The binding site on this target, a cadherin domain-containing protein from a marine sediment metagenome, posed a mixed chemical problem. Its strands were rich in valine, isoleucine and leucine, while several aspartates lay around them. A nanobody had to cover nonpolar surface and also accommodate acidic groups that are costly to remove from water.

Target sequence: MQDVIYKDPEAKLNYPVDFTDILDDADSTLTGEAAVATKTDGTSDASVIDTLSKSGLVLTVPLKGGADGEDYVIIIKATGNSSGLIGVVSLEMRVRVEEIGNF

Starting nanobody: QVQLQESGGGLVQAGGSLRLSCAASGNTSSINSMGWYRQAPGKERELVAGIFSFGVTYYADSVKGRFTISRDNAKNTVYLQMNSLKPEDTAVYYCAVDIRISSSLLRLKRYWGQGTQVTVSS

The predicted pose of the binder on its target:
């Protein structure tokens, strides 16, 4: 039903979100872009999201940190610059320490 | 490849309530989210409410505290309970679903219902 990624707490991932097929053909860039992270207990945690960047209709969401064993729902919003149409999408981030193998 | 069927619109007095329903059928296995949008004559279509993973919801500021979105996953159906309706809520209300179309990045395609008219008279 939703997209899921796994991330080590020490990893930083630049996750691309493409709004092209949600917005209007007249749109060329995004405005009002925002992302919020919510834990499964309903509390927010802004520390797992770094500064957003964009190119055309693609929003890059930098994901960082997080606590081992914690699951985050990332809600990502942006607006088409011509249409004013709002796209809202979701991503689940599961933070898990990855074990490094011997040698 | 997804079909959406809305119902529940109509004429209501200000302060009244309506409940909209939208049932999704067809290729529903990749639905990321479901939501409601509205469009008044001469205005842009705007997001009203959306529902996401774990029942996480989003509401436009203009409807917070008055509207409630919910979902029945077994029926692939989303509902919008609209209370304390105002004339400003008059619009065609559209159901939308966002379906994942790429395995390598978060790229979704939006499918729209036909719309249902909500008219709030003073």
């Amino acid at each position: 039903m939703q997209d899921v990624i796994y991330k080590d707490p020490e990893a930083k991932l630049n996750y691309p979100v493409d709004f092209t097929d949600i917005l209007d053909d007249a749109d060329s860039t995004l405005t009002g872009e925002a992302a919020v992270a919510t834990k499964t207990d309903g509390t927010s945690d802004a520390s797992v999201i770094d500064t957003l960047s964009k190119s055309g209709l693609v929003l890059t969401v930098p994901l960082k940190g997080g606590a081992d064993g914690e699951d985050y729902v990332i809600i990502i919003k942006a607006t088409g610059n011509s249409s004013g149409l709002i796209g809202v999408v979701s991503l689940e981030m599961r933070v898990r320490v990855e074990e490094i193998g011997n040698f | 490849q997804v079909q959406l069927q809305e119902s529940g619109g109509g004429l209501v007095q200000a302060g009244g309530s309506l409940r909209l329903s939208c049932a999704a059928s067809g290729n529903t296995s990749s639905i990321n989210s479901m939501g409601w949008y509205r469009q008044a004559p001469g205005k842009e279509r705007e997001l009203v409410a959306g529902i996401f993973s774990f029942g996480v919801t989003y509401y436009a500021d203009s409807v917070k505290g008055r509207f409630t979105i919910s979902r029945d996953n077994a029926k692939n159906t989303v509902y919008l309970q609209m209370n304390s309706l105002k004339p400003e809520d008059t619009a065609v209300y559209y159901c939308a679903v966002d379906i994942r179309i790429s395995s390598s990045l978060l790229r979704l395609k939006r499918y729209w219902g036909q719309g249902t008219q909500v008219t709030v008279s003073s």

All structures and binding effects described here were predicted by computation, and none was measured in a laboratory. Residues are numbered sequentially along each chain, without an antibody numbering scheme. Every edit was made in the nanobody, and each mutant was built on and compared with the best design so far.

## Mutant 1: N32V

N32, in CDR1, hydrogen-bonded to target S90, including its backbone. Replacing it with valine was predicted to weaken binding, and the edit was dropped. The mutant could not be placed on the target with confidence. A valine side chain cannot form hydrogen bonds, so the loop had probably lost a polar anchor.

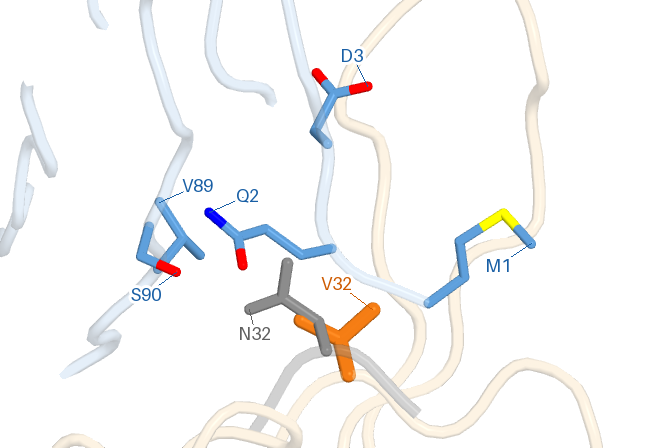
N32V is shown near target V89 and S90, with the old side chain in gray, the new one in orange and target residues in blue. These views use one predicted model apiece and draw its polar contacts as dashes; the text goes by what most predictions agree on, which may be fewer bonds.

## Mutant 2: F54Y

F54Y added a hydroxyl to a CDR2 ring that lay against target V73 and E92. The modelled interface was essentially unchanged, and the starting design was retained. Y54 preserved those contacts, reached target T40 and hydrogen-bonded to E92. The new bond may only have repaid the cost of taking its partners out of water.

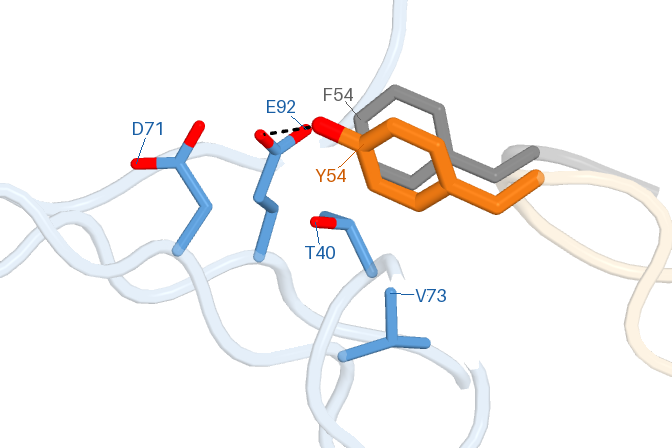
F54Y is shown with target T40, V73 and E92.

## Mutant 3: R107L

In CDR3, R107 rested on target D18 and formed salt bridges with both D18 and D21. Leucine here was computed to be unfavorable and was not kept. No reliable binding geometry emerged, plausibly because a hydrocarbon side chain offered the carboxylates neither charge nor hydrogen bonds.

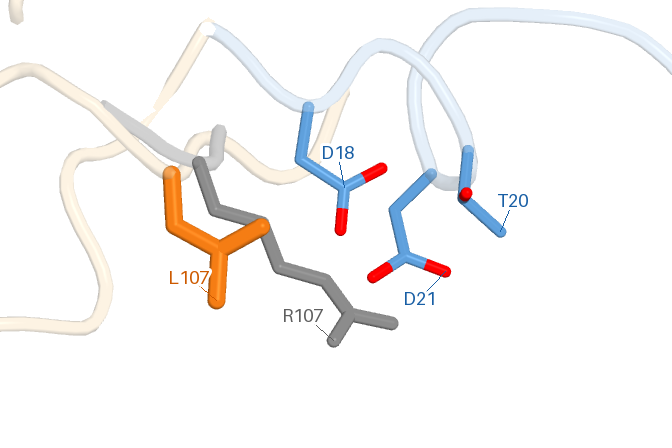
R107L, laid onto the earlier design's pose, is shown with target D18, T20 and D21.

## Mutant 4: R107H

The same arginine, paired with target D18 and D21, was next exchanged for histidine. Predicted binding stayed about level, and arginine remained. H107 packed against both aspartates and hydrogen-bonded to D21. This suggested that a full positive charge was dispensable if the side chain could still reach the acidic patch and donate a hydrogen bond.

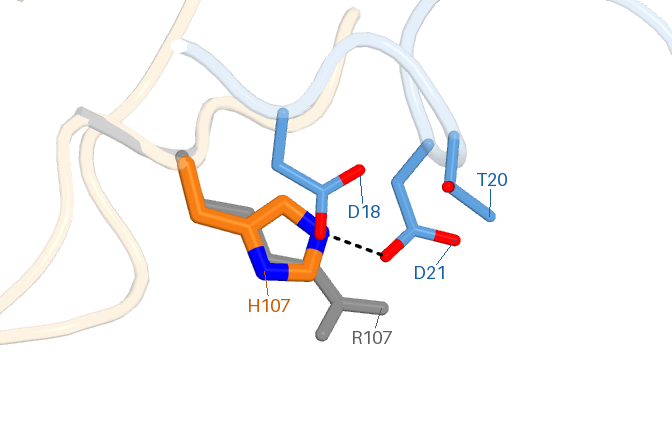
R107H is shown with target D18, T20 and D21.

## Mutant 5: L108I

L108I replaced a CDR3 leucine that contacted target I22 and V89 with its isomer. The edit was predicted to destabilize the complex and was discarded. The model gave no dependable placement for the mutant. Since the two residues are similarly hydrophobic, shape was the likelier cause: isoleucine branches next to the backbone and may have fitted this spot poorly.

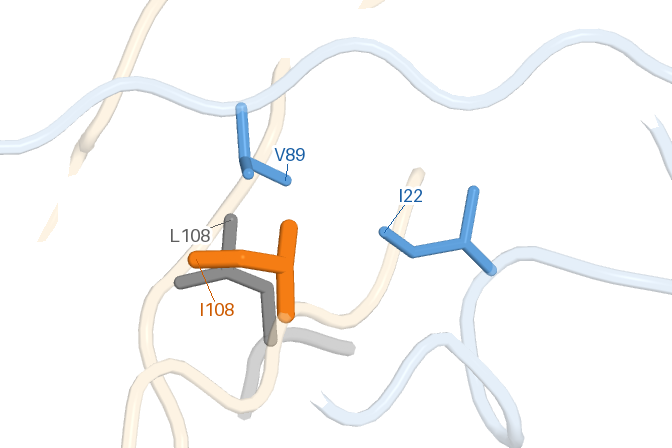
L108I is shown with target I22 and V89.

## Mutant 6: F54N

F54N put a small amide in place of the CDR2 ring that lay on target V73 and E92. The modelled interface improved greatly, and this mutant became the best design so far.

N54 itself only grazed target V73 and S90. The gains appeared elsewhere, as nanobody F52 met target V89, Y58 met target V88, and D98 met target I22. Removing the ring may have let the nanobody settle more closely onto the target, which would also explain why the equally bulky tyrosine had not helped.

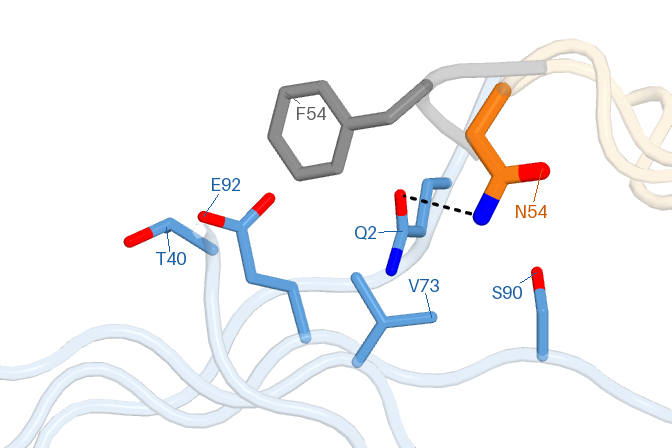
F54N is shown with target V73, S90 and E92.

## Mutant 7: L108Y

With F54N in place, the leucine touching target I22 and V89 was changed to tyrosine. This was predicted to strengthen binding, and F54N/L108Y was carried forward.

Y108 kept both nonpolar contacts and added a hydrogen bond to target D3. Nanobody R100 also gained packing against D3, while L106 lost its contact with target V89. Tyrosine seemed to suit the mixed surface, with a ring to cover the aliphatic residues and a hydroxyl to reach the acid.

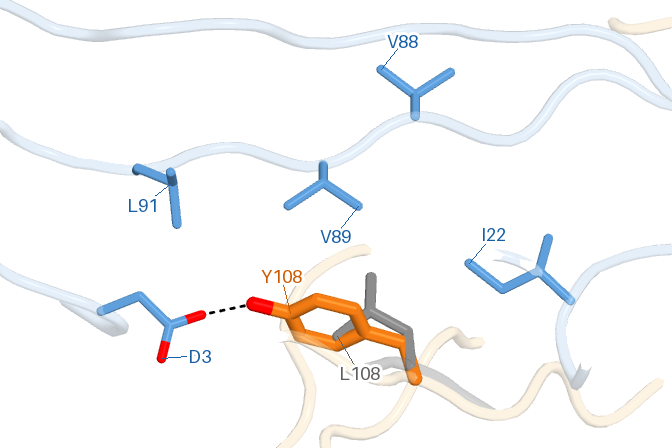
L108Y is shown with target D3, I22 and V89.

## Mutant 8: R100K

R100, in CDR3, packed against target D3 and formed a salt bridge with it. Lysine was computed to be roughly neutral and was not adopted.

K100 preserved the salt bridge and touched target M1. Nanobody I31 gained a backbone hydrogen bond to M1, and L105 met target D3 and I5. However, the hydrogen bonds that nanobody N32 and N54 by then made to target S90 were lost, as was one from N32 to D3. Either cation appeared adequate, with the surrounding changes roughly cancelling.

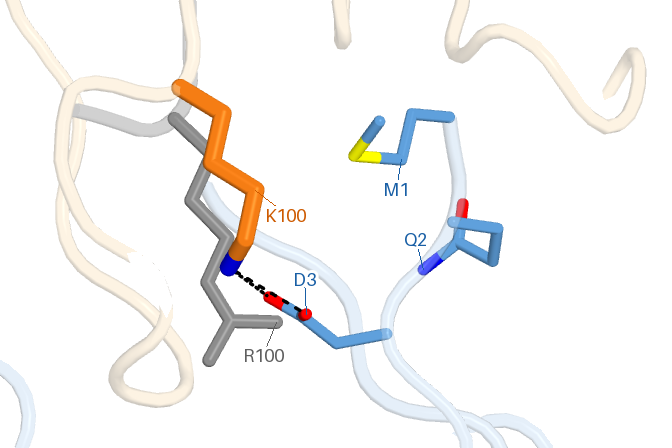
R100K is shown with target M1, Q2 and D3.

## Mutant 9: N32Y

N32Y enlarged the CDR1 residue that hydrogen-bonded to target D3 and the backbone of S90. The modelled interface deteriorated sharply, so N32 stayed.

Y32 packed on target V89 and S90 and kept the backbone bond, but lost the link to D3, and the nanobody shifted. Its L47, F52 and N54 lost their respective interactions with target I86, I75 and S90. Together with the valine result, this suggested that the position needed to be both compact and polar.

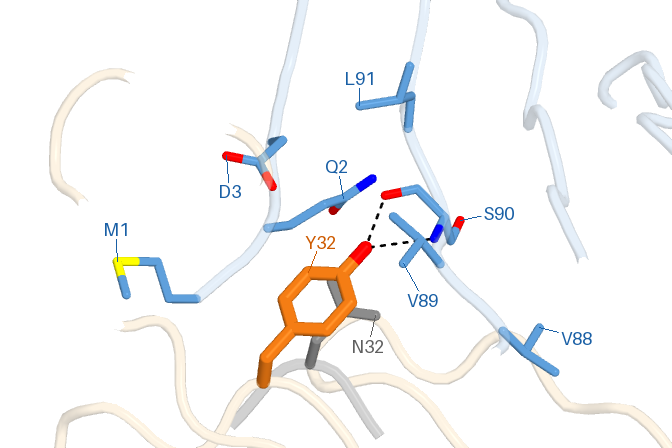
N32Y is shown with target D3, V89 and S90.

## Mutant 10: R110Y

R110, late in CDR3, made a backbone-to-backbone hydrogen bond with target D21, packed on I22 and hydrogen-bonded to the backbone of I86. Tyrosine in its place was predicted to weaken binding severely and was rejected. The resulting arrangement was too uncertain to interpret. A rigid ring probably could not reproduce the flexible reach with which arginine linked these separate parts of the target.

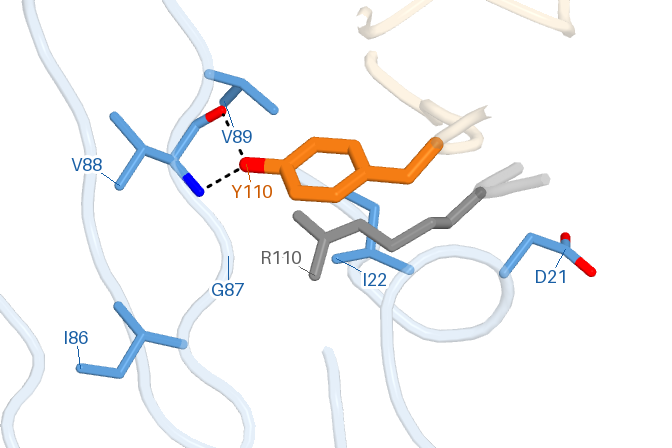
R110Y is shown with target D21, I22 and I86.

## Mutant 11: R107S

R107S shortened the side chain that bridged target D18 and D21. The edit was computed to be strongly unfavorable and was not retained. S107 made only marginal contact with D18. Polarity alone was apparently insufficient, since serine, unlike histidine, seemed too short to engage the carboxylates.

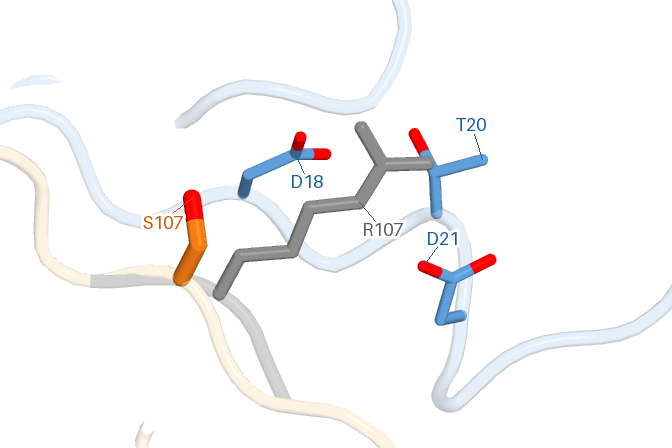
R107S is shown with target D18, T20 and D21.

## Mutant 12: Y108A

Y108A removed the ring that covered target I22 and V89 and the hydroxyl that bonded to D3. It was predicted to destabilize the complex substantially, and tyrosine was kept.

A108 touched only I22, and nanobody N32 and N54 lost their hydrogen bonds to the target. New contacts from nanobody I31, V56 and L105 did not compensate. The larger side chain had probably both filled space and helped hold neighboring loops in position.

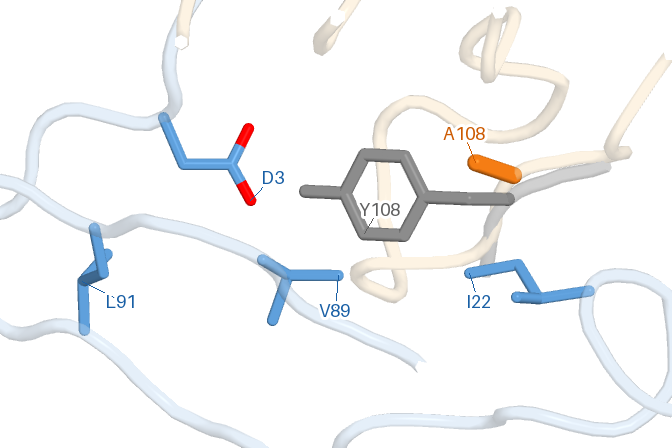
Y108A is shown with target D3, I22 and V89.

## Mutant 13: I31Q

I31, in CDR1, only brushed target Q2. With glutamine there, predicted binding weakened markedly, and the edit was set aside. No convincing complex was obtained. The slight original contact did not explain so large an effect, although isoleucine may have supported the shape of the loop.

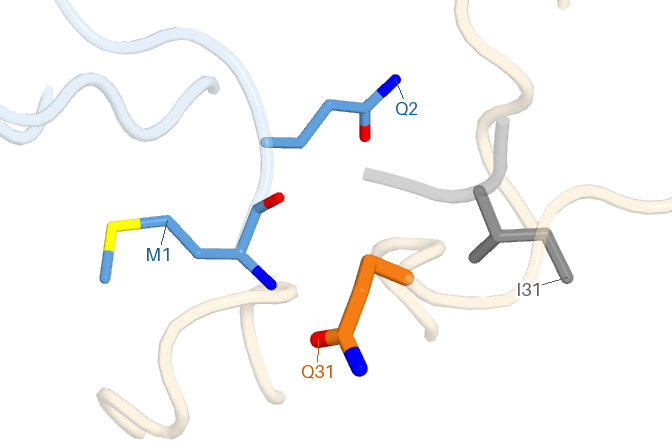
I31Q, laid onto the earlier design's pose, is shown with target M1 and Q2.

## Mutant 14: L106M

L106, in CDR3, nestled against target Y15, V17 and L91 while its backbone paired with that of D18. On substitution with methionine, the modelled interface deteriorated greatly, and leucine was retained.

M106 kept all these interactions and added target V89. Elsewhere, nanobody N32 and N54 lost hydrogen bonds to target S90, and L47 left target I86. The longer side chain may have nudged the nanobody out of register, so that a local gain came at a wider cost.

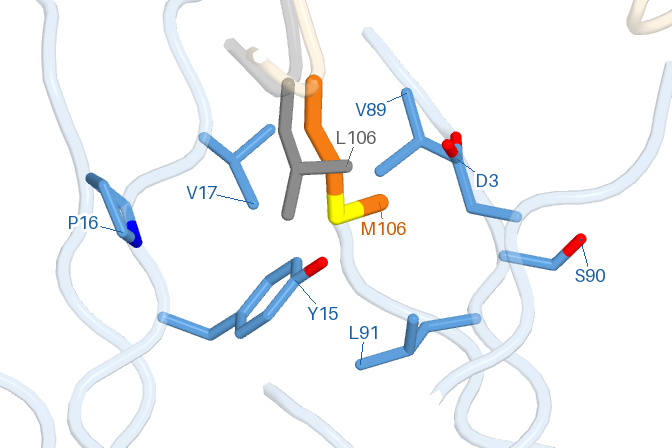
L106M is shown with target Y15, V17, V89 and L91.

## Mutant 15: D98A

D98A removed a carboxylate at the base of CDR3 that lay against target I22. Little change in binding was predicted, and the edit was not carried forward.

A98 was barely in contact with target V88 and V89. Nanobody N32, S33 and S53 gained interactions with target V89, V88 and E92, respectively, while N54 and Y58 lost theirs with target S90 and V88. Any benefit of removing charge from a nonpolar area may have been offset by lost packing.

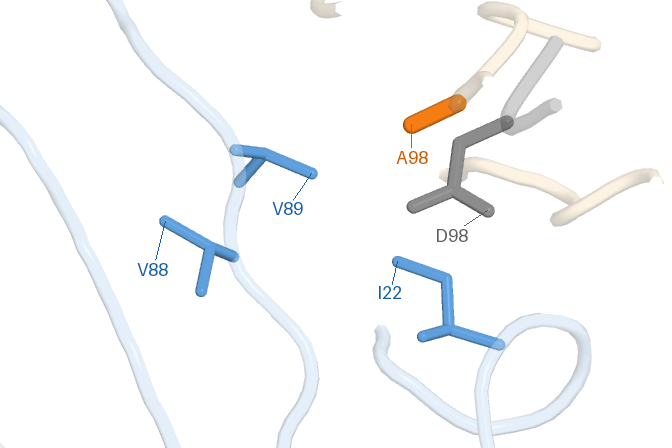
D98A is shown with target I22, V88 and V89.

## Mutant 16: R107M

R107M exchanged the arginine paired with target D18 and D21 for a long, uncharged side chain. A large loss of stability was predicted for the complex, and arginine again stayed. The mutant had no well-defined position on the target. Across the variants at this site, length and hydrogen-bond donation appeared to be needed together, and methionine supplied only length.

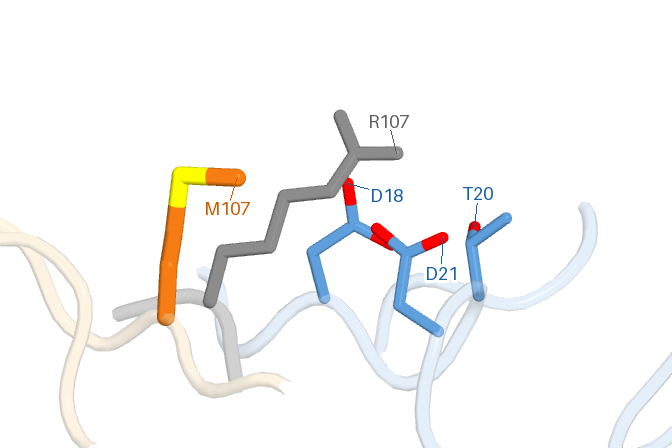
R107M, laid onto the earlier design's pose, is shown with target D18, T20 and D21.

## Mutant 17: D98T

The aspartate beside target I22 was next changed to threonine. This edit was computed to be favorable, making F54N/D98T/L108Y the best design so far.

T98 maintained the contact with I22. Nanobody N32, Y37 and Y108 gained packing on target V89, L85 and V17, respectively, although R100 no longer packed against target D3. Threonine probably suited this nonpolar area because it shed the charge while keeping bulk that alanine lacked.

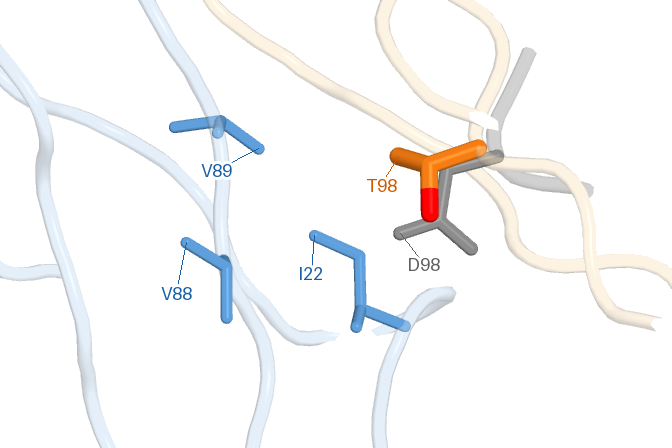
D98T is shown with target I22, V88 and V89.

## Mutant 18: S30N

S30, in CDR1, made only glancing contact with target M1. Asparagine left the modelled interface about as it was and was not adopted. N30 formed no persistent contact with the target, consistent with a peripheral position where either small polar residue could face solvent.

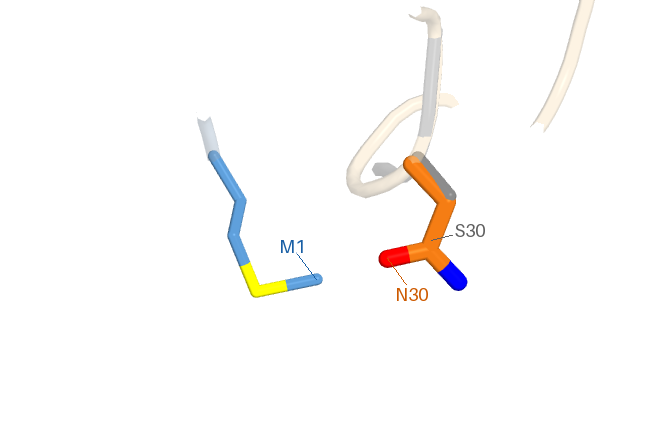
S30N is shown with target M1.

## Mutant 19: V56P

V56P introduced proline at a CDR2 position that by then only lightly touched target V73 and I75. It was predicted neither to strengthen nor to weaken binding appreciably, so valine remained. P56 packed against both residues, but the closer contact may have been too minor to matter or balanced by the constraint on the backbone.

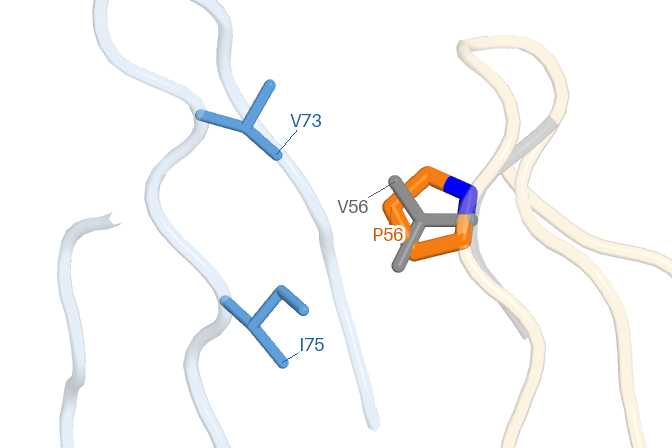
V56P is shown with target V73 and I75.

## The resulting design

The best design overall was F54N/D98T/L108Y. Its interface was modelled with confidence, and it was predicted to bind far more strongly than the starting nanobody.

Final nanobody: QVQLQESGGGLVQAGGSLRLSCAASGNTSSINSMGWYRQAPGKERELVAGIFSNGVTYYADSVKGRFTISRDNAKNTVYLQMNSLKPEDTAVYYCAVTIRISSSLLRYKRYWGQGTQVTVSS

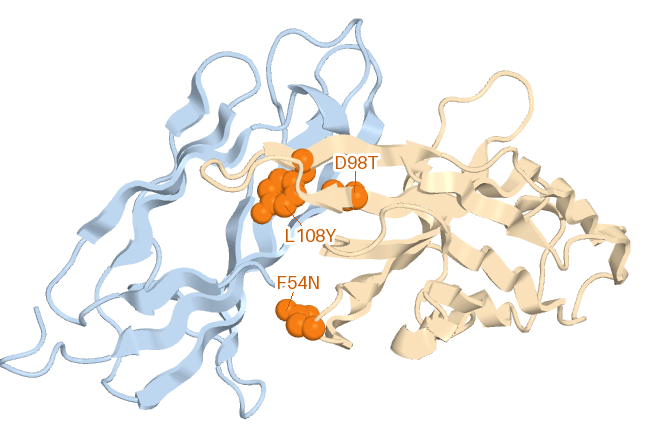
The whole final complex is shown with the target in pale blue, the nanobody in pale orange and the side chains changed by F54N/D98T/L108Y as orange spheres.

## What the predictions favored

CDR3 carried much of the modelled interface. The predictions favored leucine at nanobody position 106 against target Y15, V17 and L91, and tyrosine at 108 to cover target V17, I22 and V89 while bonding to D3. Uncharged threonine at 98 and arginine at 110 both suited target I22, with R110 also bonding to the backbones of D21 and I86. The target's acids called for donors with reach: arginine or histidine at 107 for D18 and D21, and arginine or lysine at 100 for D3.

Around target S90, compact asparagines were favored at nanobody positions 32 and 54. Nanobody F52 and Y58 covered the nearby nonpolar strands, and framework residues Y37, R45, L47 and W112 covered target L85 and I86, although none of these was varied. Positions 30 and 56 tolerated the substitutions tried.

The predictions argued against aromatic bulk at 32, 54 and 110, valine at 32, nonpolar or short side chains at 107, and alanine at 108. Even the conservative L106M and L108I were unfavorable, as was I31Q at the edge of the site. Overall, the predictions favored side chains that matched the local chemistry and let the whole nanobody sit closely, over those that merely added contacts of their own.